The target is a DNA-binding MarR family transcriptional regulator.

Target sequence: MTGIYDDALRPVGLKITQLSLLRALDRLGAATYKEIAAEVALDKTTISRNIKLLIDSGWVTISGEEDARYKVAKLSPSGIRMLRDAEPHWRNAQTQVEREMKKFLKGPAKAALLEALETLQQVGSERRG

Starting binder sequence: SKKKLLKQFEKFYKEFKKSGSPIVKSMAPVILDPIKALKTNEPEDQAAAYASREILKEVVLKLEKNQ

This is the structural model for those sequences.
């Protein structure tokens, strides 16, 4: 749980995990579950489950064929507004974190953290079996 | 390997938690999300780890551009 970010987003009623996926869809425009999974380096089961929650909240719409492989997810007008409304709250929290982390993370530690995050992304992209 | 990666994140967790900065300490839970995802491999933990990875990566990349 990313408490400081969920606290910052509370005024707009959004969790940081939801914001992250909405931001991914904003980058993609309209995307199949396969395309979303590749973008965020998560498996399709995780993506399908989380996108369903966003649809239930009204922020994502699904269009296309009955076959799930060809269904396309995109931000609804409400989802686009949610991203815009969330932006200043997110930016305020992120700026504070960046300022403090600049003092805390120096060269070697910064590089090591980035490498660990990229490795974690690679693990997330691999199928589980 | 997962074991090596887990050890790396656990080290960062300890370092964040020890910080005298309240904001850096508040980021220790963000480090826990990758740790949980590596240990449990559950979908909910994986989604949380994605959000935390994006947050941390944006922070680190911003610091590289400014340094």

All structures and effects on binding described here come from computed models of the complex, not from measurements.

What does Y50L, in the binder's third helix, do to the starting design? Computed binding goes down. Tyr50 lies against the target's Ser20, Leu21, Val40 and Leu42, and leucine keeps this patch except for Leu21. The broad ring probably covers the surface better than a shorter, branched side chain. The starting design remains the baseline, the best design so far, on which each round builds.

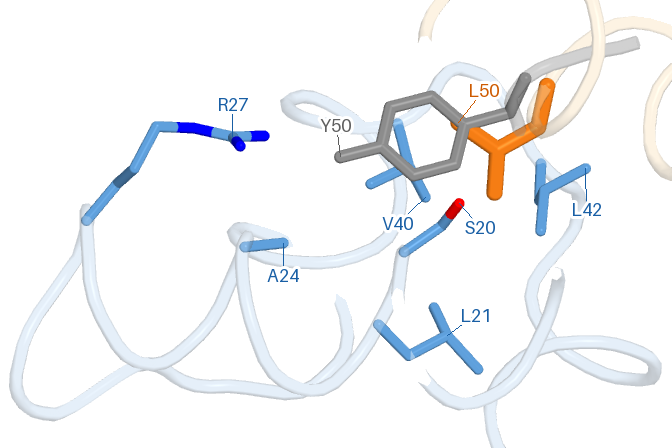
Y50L near the target's Ser20, Leu21, Val40 and Leu42, with the old side chain in gray, the new one in orange and target residues in blue. Dashes in these pictures mark polar contacts in a single prediction; the description keeps to bonds found in a majority of the models.

How does S26D, in the second helix, compare? Predicted binding is essentially unchanged. Serine and aspartate both only graze the target's Ile4, so the added negative charge seems to have little to act on. The baseline keeps its serine.

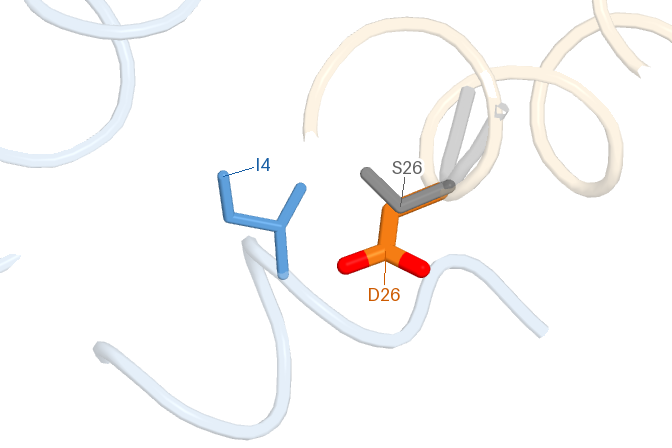
S26D beside the target's Ile4.

What happens when E58V removes a charge from the third helix? The mutation is predicted to weaken binding. Glu58 forms a salt bridge with the target's Arg23, whereas valine merely brushes the target's Gln94 and Glu98. A short nonpolar side chain cannot replace that pairing of charges, which likely explains the loss. Glu58 stays.

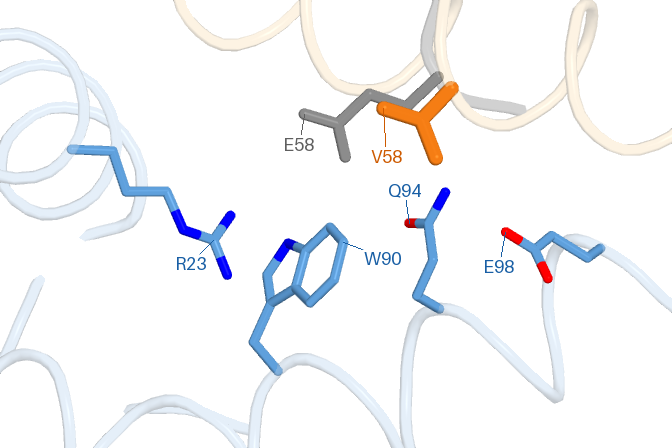
E58V with the target's Arg23, Trp90, Gln94 and Glu98.

Two positions along, what is the effect of V60F? Computed binding falls sharply. Val60 sits against the target's Lys110, Leu113 and Leu114, and phenylalanine reaches Leu105 as well. However, the binder's Lys57 loses its hydrogen bond to the target's Gln121, and the binder's Val30 and Glu64 also lose contacts. The ring may be too bulky for this site, disturbing the fit around it, and it is not kept.

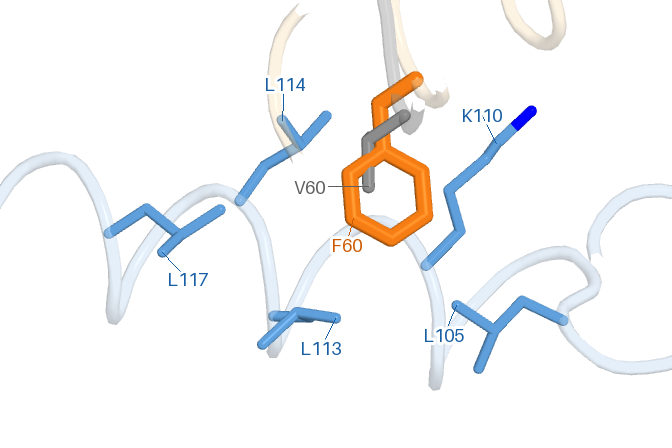
V60F among the target's Leu105, Lys110, Leu113 and Leu114.

What about S19N, in the loop after the first helix? Predicted binding is reduced. Both side chains touch the target's Phe104, so the direct contact does not explain the result. Nearby contacts shift, with the binder's Ile23 and Val24 leaving the target's Val97 and Met101, respectively. Asparagine may alter how the loop seats the second helix. The baseline retains Ser19.

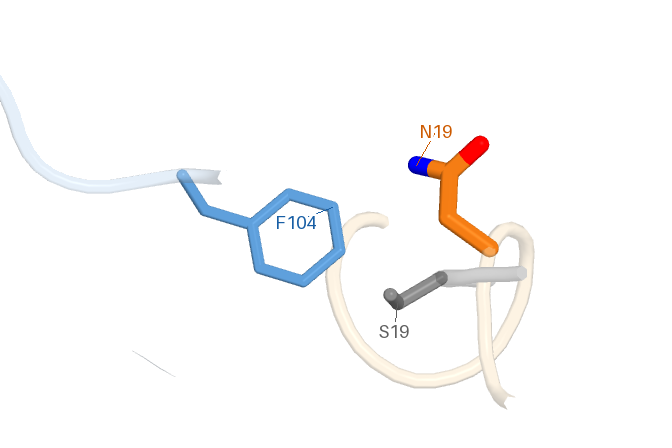
S19N next to the target's Phe104.

Does it matter if E44K reverses a charge early in the third helix? Computed binding hardly moves. Glu44 has a salt bridge with the target's Arg49, and lysine finds no lasting partner. Set beside the result at position 58, this suggests that salt bridges differ in value and that this one contributes little. The mutation is not carried forward.

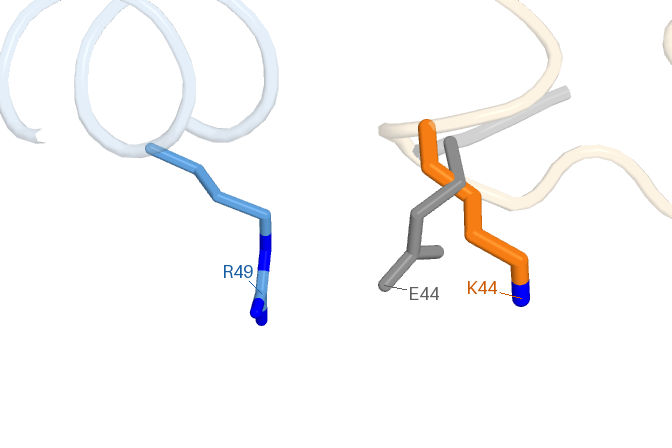
E44K near the target's Arg49.

One turn further on, what does A47M do? Predicted binding is improved. Alanine scarcely reaches the surrounding target residues, while methionine settles against Thr17, Leu21, Leu42 and Asn50. A longer hydrophobic side chain apparently fills space that alanine leaves empty. The binder's Met27 also gains contact with the target's Met101, and A47M joins the baseline.

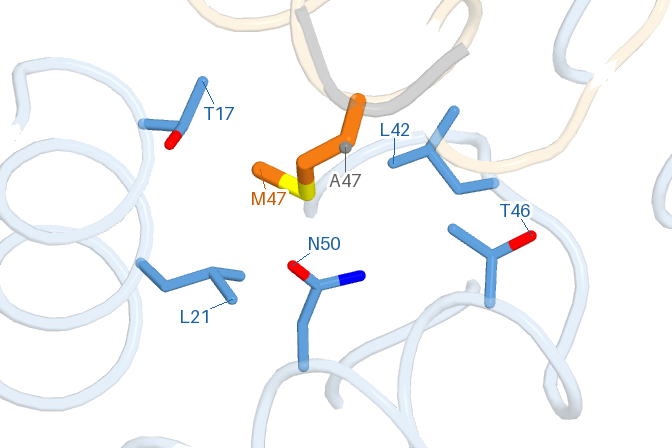
A47M among the target's Thr17, Leu21, Leu42, Thr46 and Asn50.

How does the new baseline respond to F16Y in the first helix? Computed binding goes down. Either ring rests against the target's Met101 and Phe104, but with tyrosine the binder's Phe12 changes partners and its Val24 loses the target's Glu100 and Met101. The added hydroxyl may be awkward in this largely nonpolar cluster. Phe16 is retained.

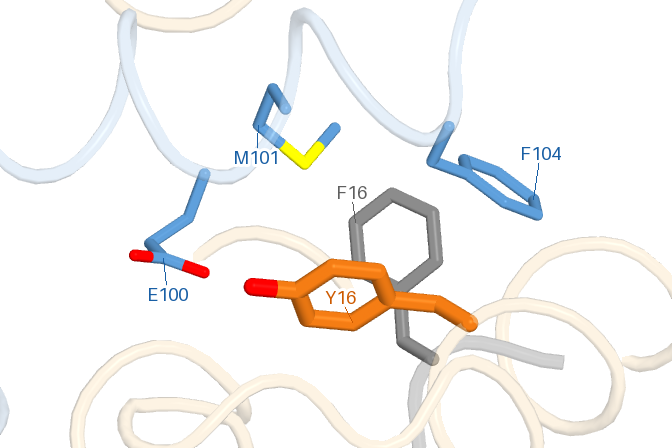
F16Y with the target's Glu100, Met101 and Phe104.

Does S26D behave differently now that the binder carries Met47? Predicted binding is again about the same. Aspartate, like serine, makes only glancing contact with the target's Ile4, and the baseline is left as it is.

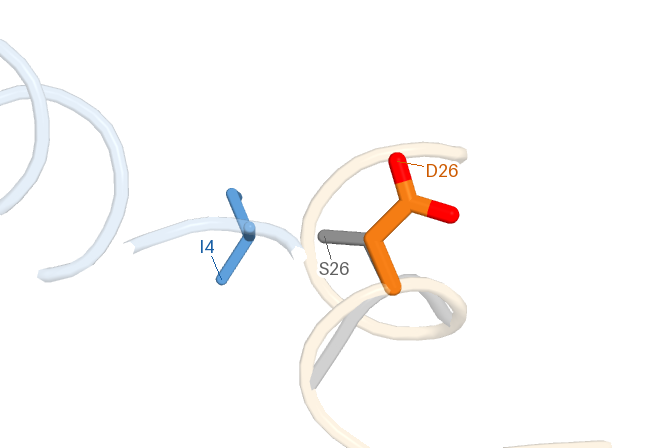
S26D and the target's Ile4.

What follows from combining L5Y in the first helix with E54F and L61M in the third? The trio is predicted to weaken binding greatly. Leu5 meets the target's Ala116, Thr119 and Leu120, of which tyrosine keeps only Thr119. Phe54 lies against the target's Arg23 and Trp90 but gives up Glu54's salt bridge with Arg27, and the binder's Glu58 loses its own bridge to Arg23. Met61 touches the target's Leu114 as leucine does. Lost charge pairing is a plausible cause, though no single mutation can be blamed. None is kept.

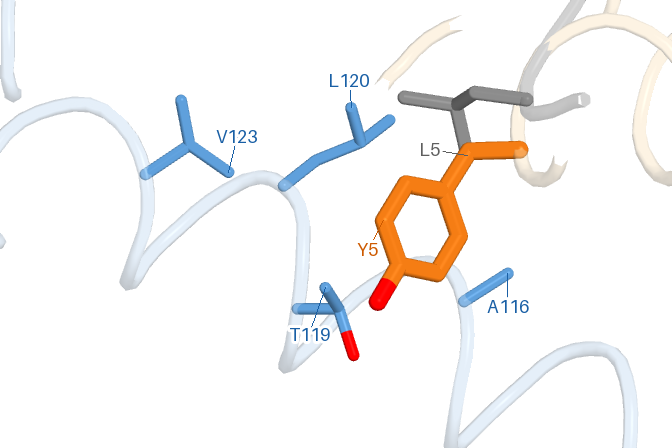
L5Y near the target's Ala116, Thr119, Leu120 and Val123.

And if Y50D, E54D and L61F are made together? Computed binding drops steeply. Asp50 hydrogen-bonds to the target's Ser20 and still touches Val40, but lacks the bond that Tyr50 makes to the target's Arg27 in this baseline. Asp54 loses the salt bridge to that same arginine, while Phe61 keeps the contact with the target's Leu114. The aspartates may simply be too short, in which case preserving the charge at position 54 is not enough. Their separate effects are unknown, and the baseline stands.

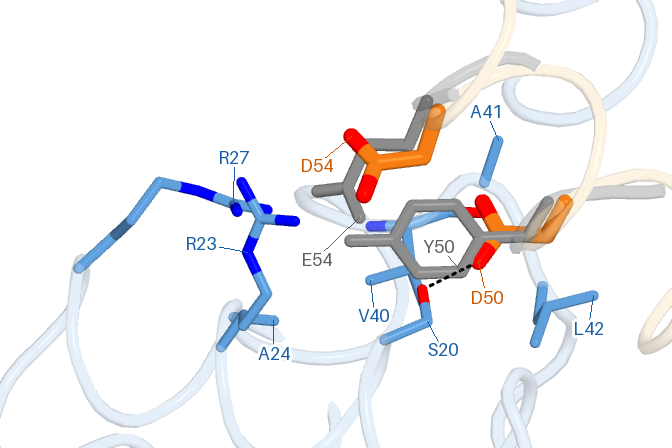
Y50D and E54D with the target's Ser20, Arg23, Arg27 and Val40.

What does trimming a third-helix side chain with I55A do? Computed binding goes up. Ile55 contacts the target's Tyr5 and Ile16, whereas alanine contacts Tyr5 and Trp90, and both hydrogen-bond to Gln94 through their backbone. The binder's Glu58 now gains hydrogen bonds to the target's Trp90 and Gln94, and its Leu63 reaches the target's Glu98. Less bulk probably lets the helix settle more snugly. I55A enters the baseline.

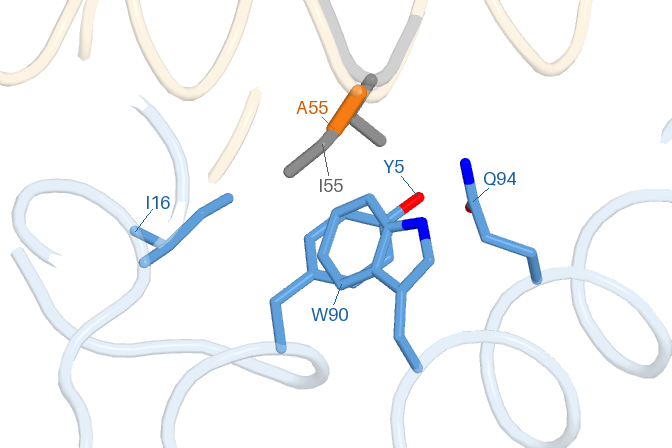
I55A among the target's Tyr5, Ile16, Trp90 and Gln94.

How do V30H in the second helix and K57L and E64Y in the third fare as a set? They are predicted to strengthen binding. His30 keeps valine's contact with the target's Tyr5, adds Gly3 and hydrogen-bonds to the Tyr5 backbone. Leu57 trades lysine's contact with the target's Leu114 and bond to Gln121 for a nonpolar contact with Leu117. Tyr64 stays against the target's Lys110, adds Leu114 and bonds to the backbone of Ala111. The binder's Ser26 also gains a backbone-to-backbone hydrogen bond with the target's Ile4.

Histidine and tyrosine can each offer a flat surface and a hydrogen bond, which may suit these sites, but the credit belongs to the set. All three join the baseline.

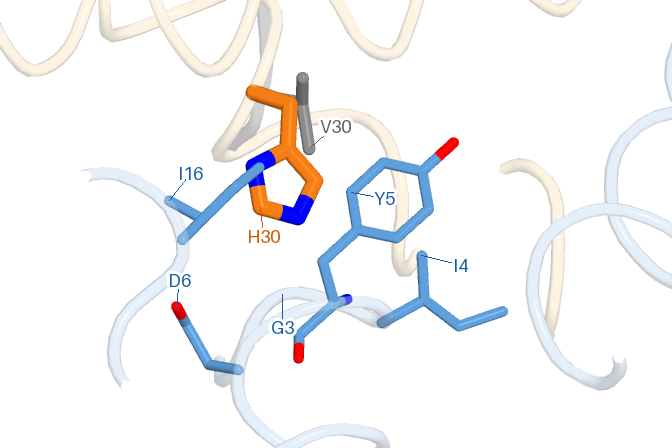
V30H beside the target's Gly3, Ile4 and Tyr5.

Back at position 47, what does M47L change? Predicted binding is effectively unchanged. Leucine meets the same target residues as methionine: Thr17, Leu21, Leu42 and Asn50. The site seems to need a reasonably large hydrophobic side chain more than one exact shape. Met47 remains in the baseline.

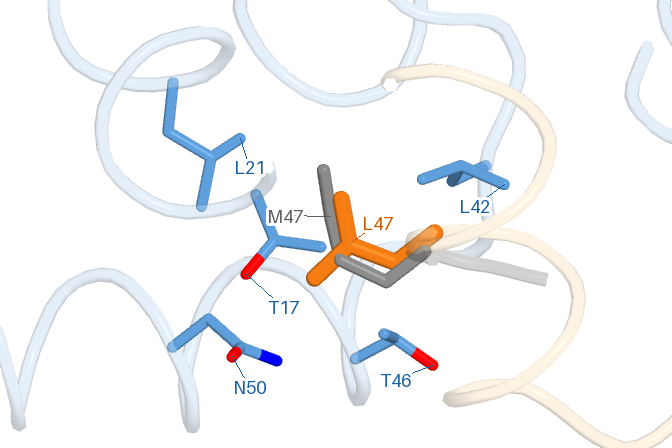
M47L among the target's Thr17, Leu21, Leu42 and Asn50.

What comes of P29S and P34V in the second helix, together with E54H? Predicted binding is reduced. Pro29 rests on the target's Met1 and Gly3, while serine only skims Thr2 and Gly3. Val34 preserves proline's contact with the target's Leu120. His54 has no stable partner, forfeiting Glu54's hydrogen bond to the target's Ser20 and salt bridge with Arg27. The losses at either position 29 or 54 could be responsible, and the set is dropped.

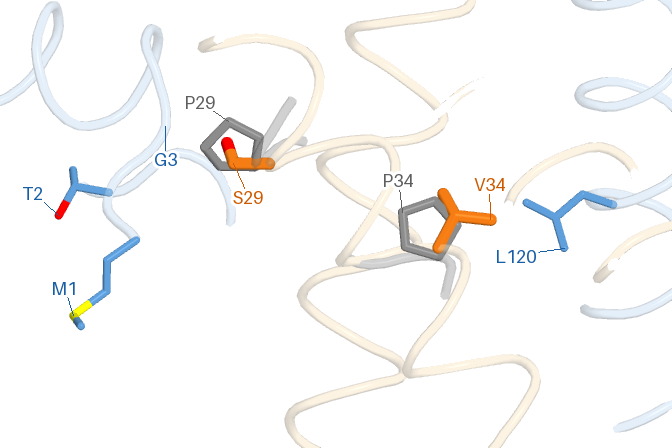
P29S and P34V with the target's Met1, Thr2, Gly3 and Leu120.

Does E15A, in the first helix, make a difference? Computed binding stays about level. Glutamate and alanine are both on the fringe of the target's Phe104, so this side chain appears to add little to the interface. The baseline keeps Glu15.

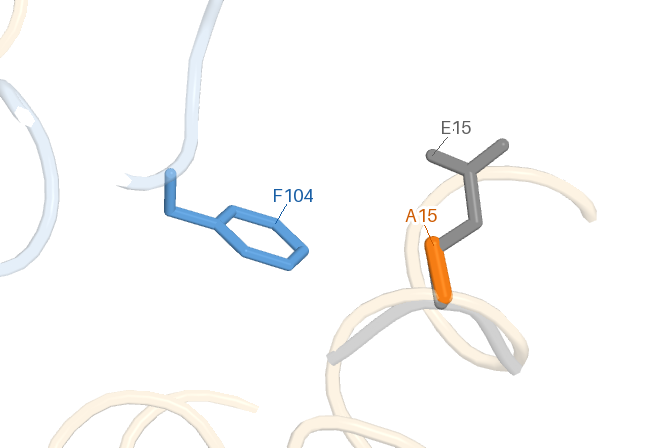
E15A near the target's Phe104.

What if E15Q is combined with S26R and H30G? Predicted binding is greatly reduced. Gln15 remains peripheral. Arg26 gains a salt bridge with the target's Asp7 but loses the backbone hydrogen bond to Ile4. Gly30 gives up histidine's contacts with the target's Gly3 and Tyr5, including the hydrogen bond, and glycine also tends to destabilize helices. A looser hold on the target's N-terminal segment is a likely explanation, though the mutations are not separated here. None is carried forward.

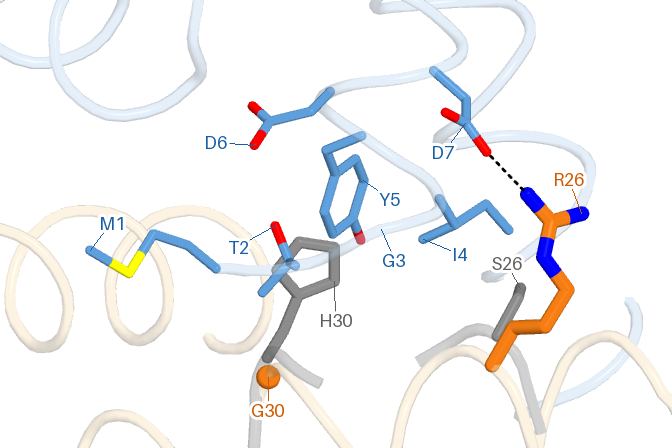
S26R and H30G along the target's Gly3, Ile4, Tyr5 and Asp7.

How does R53L, in the middle of the third helix, turn out? Computed binding goes down a long way. Arg53 stretches along the target's Leu117, Leu120 and Gln121, hydrogen-bonding to Gln121 and the backbone of Leu117. Leucine retains only Leu120. The binder shifts on the target, and its Phe9 loses Leu117 and Leu120. Arginine's long stem and polar tip seem to anchor the whole arrangement, and Arg53 stays.

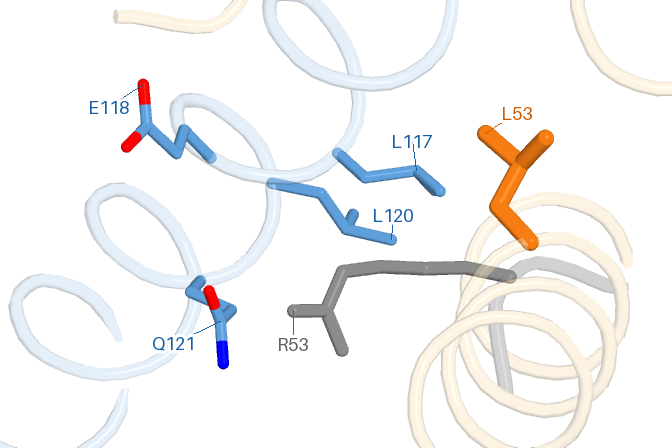
R53L with the target's Leu117, Leu120 and Gln121.

What is the effect of L5V in the first helix? Predicted binding shows no real change. Valine keeps leucine's contacts with the target's Ala116 and Thr119 but not Leu120, while the binder's Gln8 picks up Ala116. A somewhat smaller aliphatic side chain appears to suffice, and the baseline keeps Leu5.

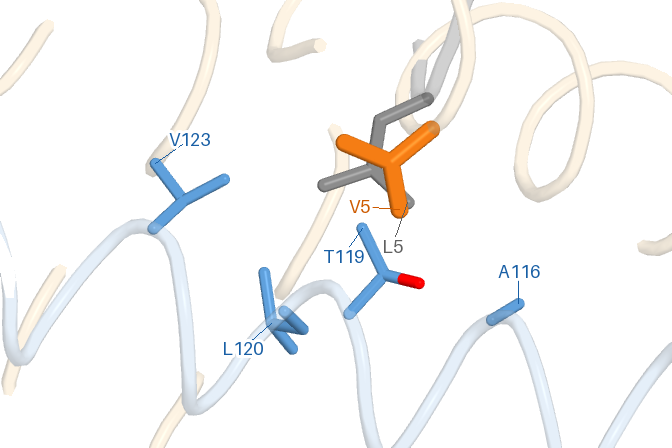
L5V near the target's Ala116, Thr119 and Leu120.

The best design overall therefore carries V30H, A47M, I55A, K57L and E64Y. Its predicted binding is much improved over the start, and its interface is modelled with confidence.

Final binder sequence: SKKKLLKQFEKFYKEFKKSGSPIVKSMAPHILDPIKALKTNEPEDQMAAYASREALLEVVLKLYKNQ

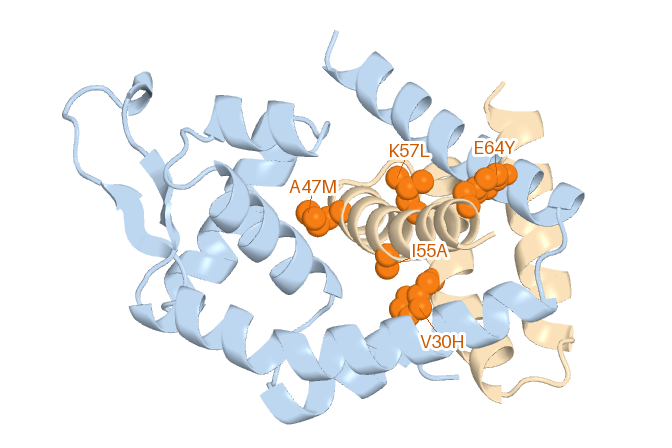
The whole final complex, with the target in pale blue, the binder in pale orange and the side chains that differ from the start as orange spheres.

For this target, the predictions favor a third helix with side chains sized to each site: methionine or leucine at binder position 47, tyrosine at 50, a small alanine at 55 and a compact valine at 60. They also favor Arg53 against the target's Leu117 and Gln121, and Glu58 within reach of its Arg23, Trp90 and Gln94. Glu54, paired with the target's Arg27, looks worth keeping, although it is only ever changed in combination. His30, Leu57 and Tyr64 are favored as a group. Elsewhere, the models prefer the binder's Phe16 and Ser19 beside the target's Phe104, and show some latitude at binder positions 5, 15, 26 and 44.

The predictions argue against a bulky ring at binder position 60, a hydroxyl on the ring at 16, asparagine at 19, and shorter aliphatic replacements for Tyr50, Arg53 or Glu58. They also discourage combinations that loosen contact with the target's N-terminal segment or give up the pairing with its Arg27.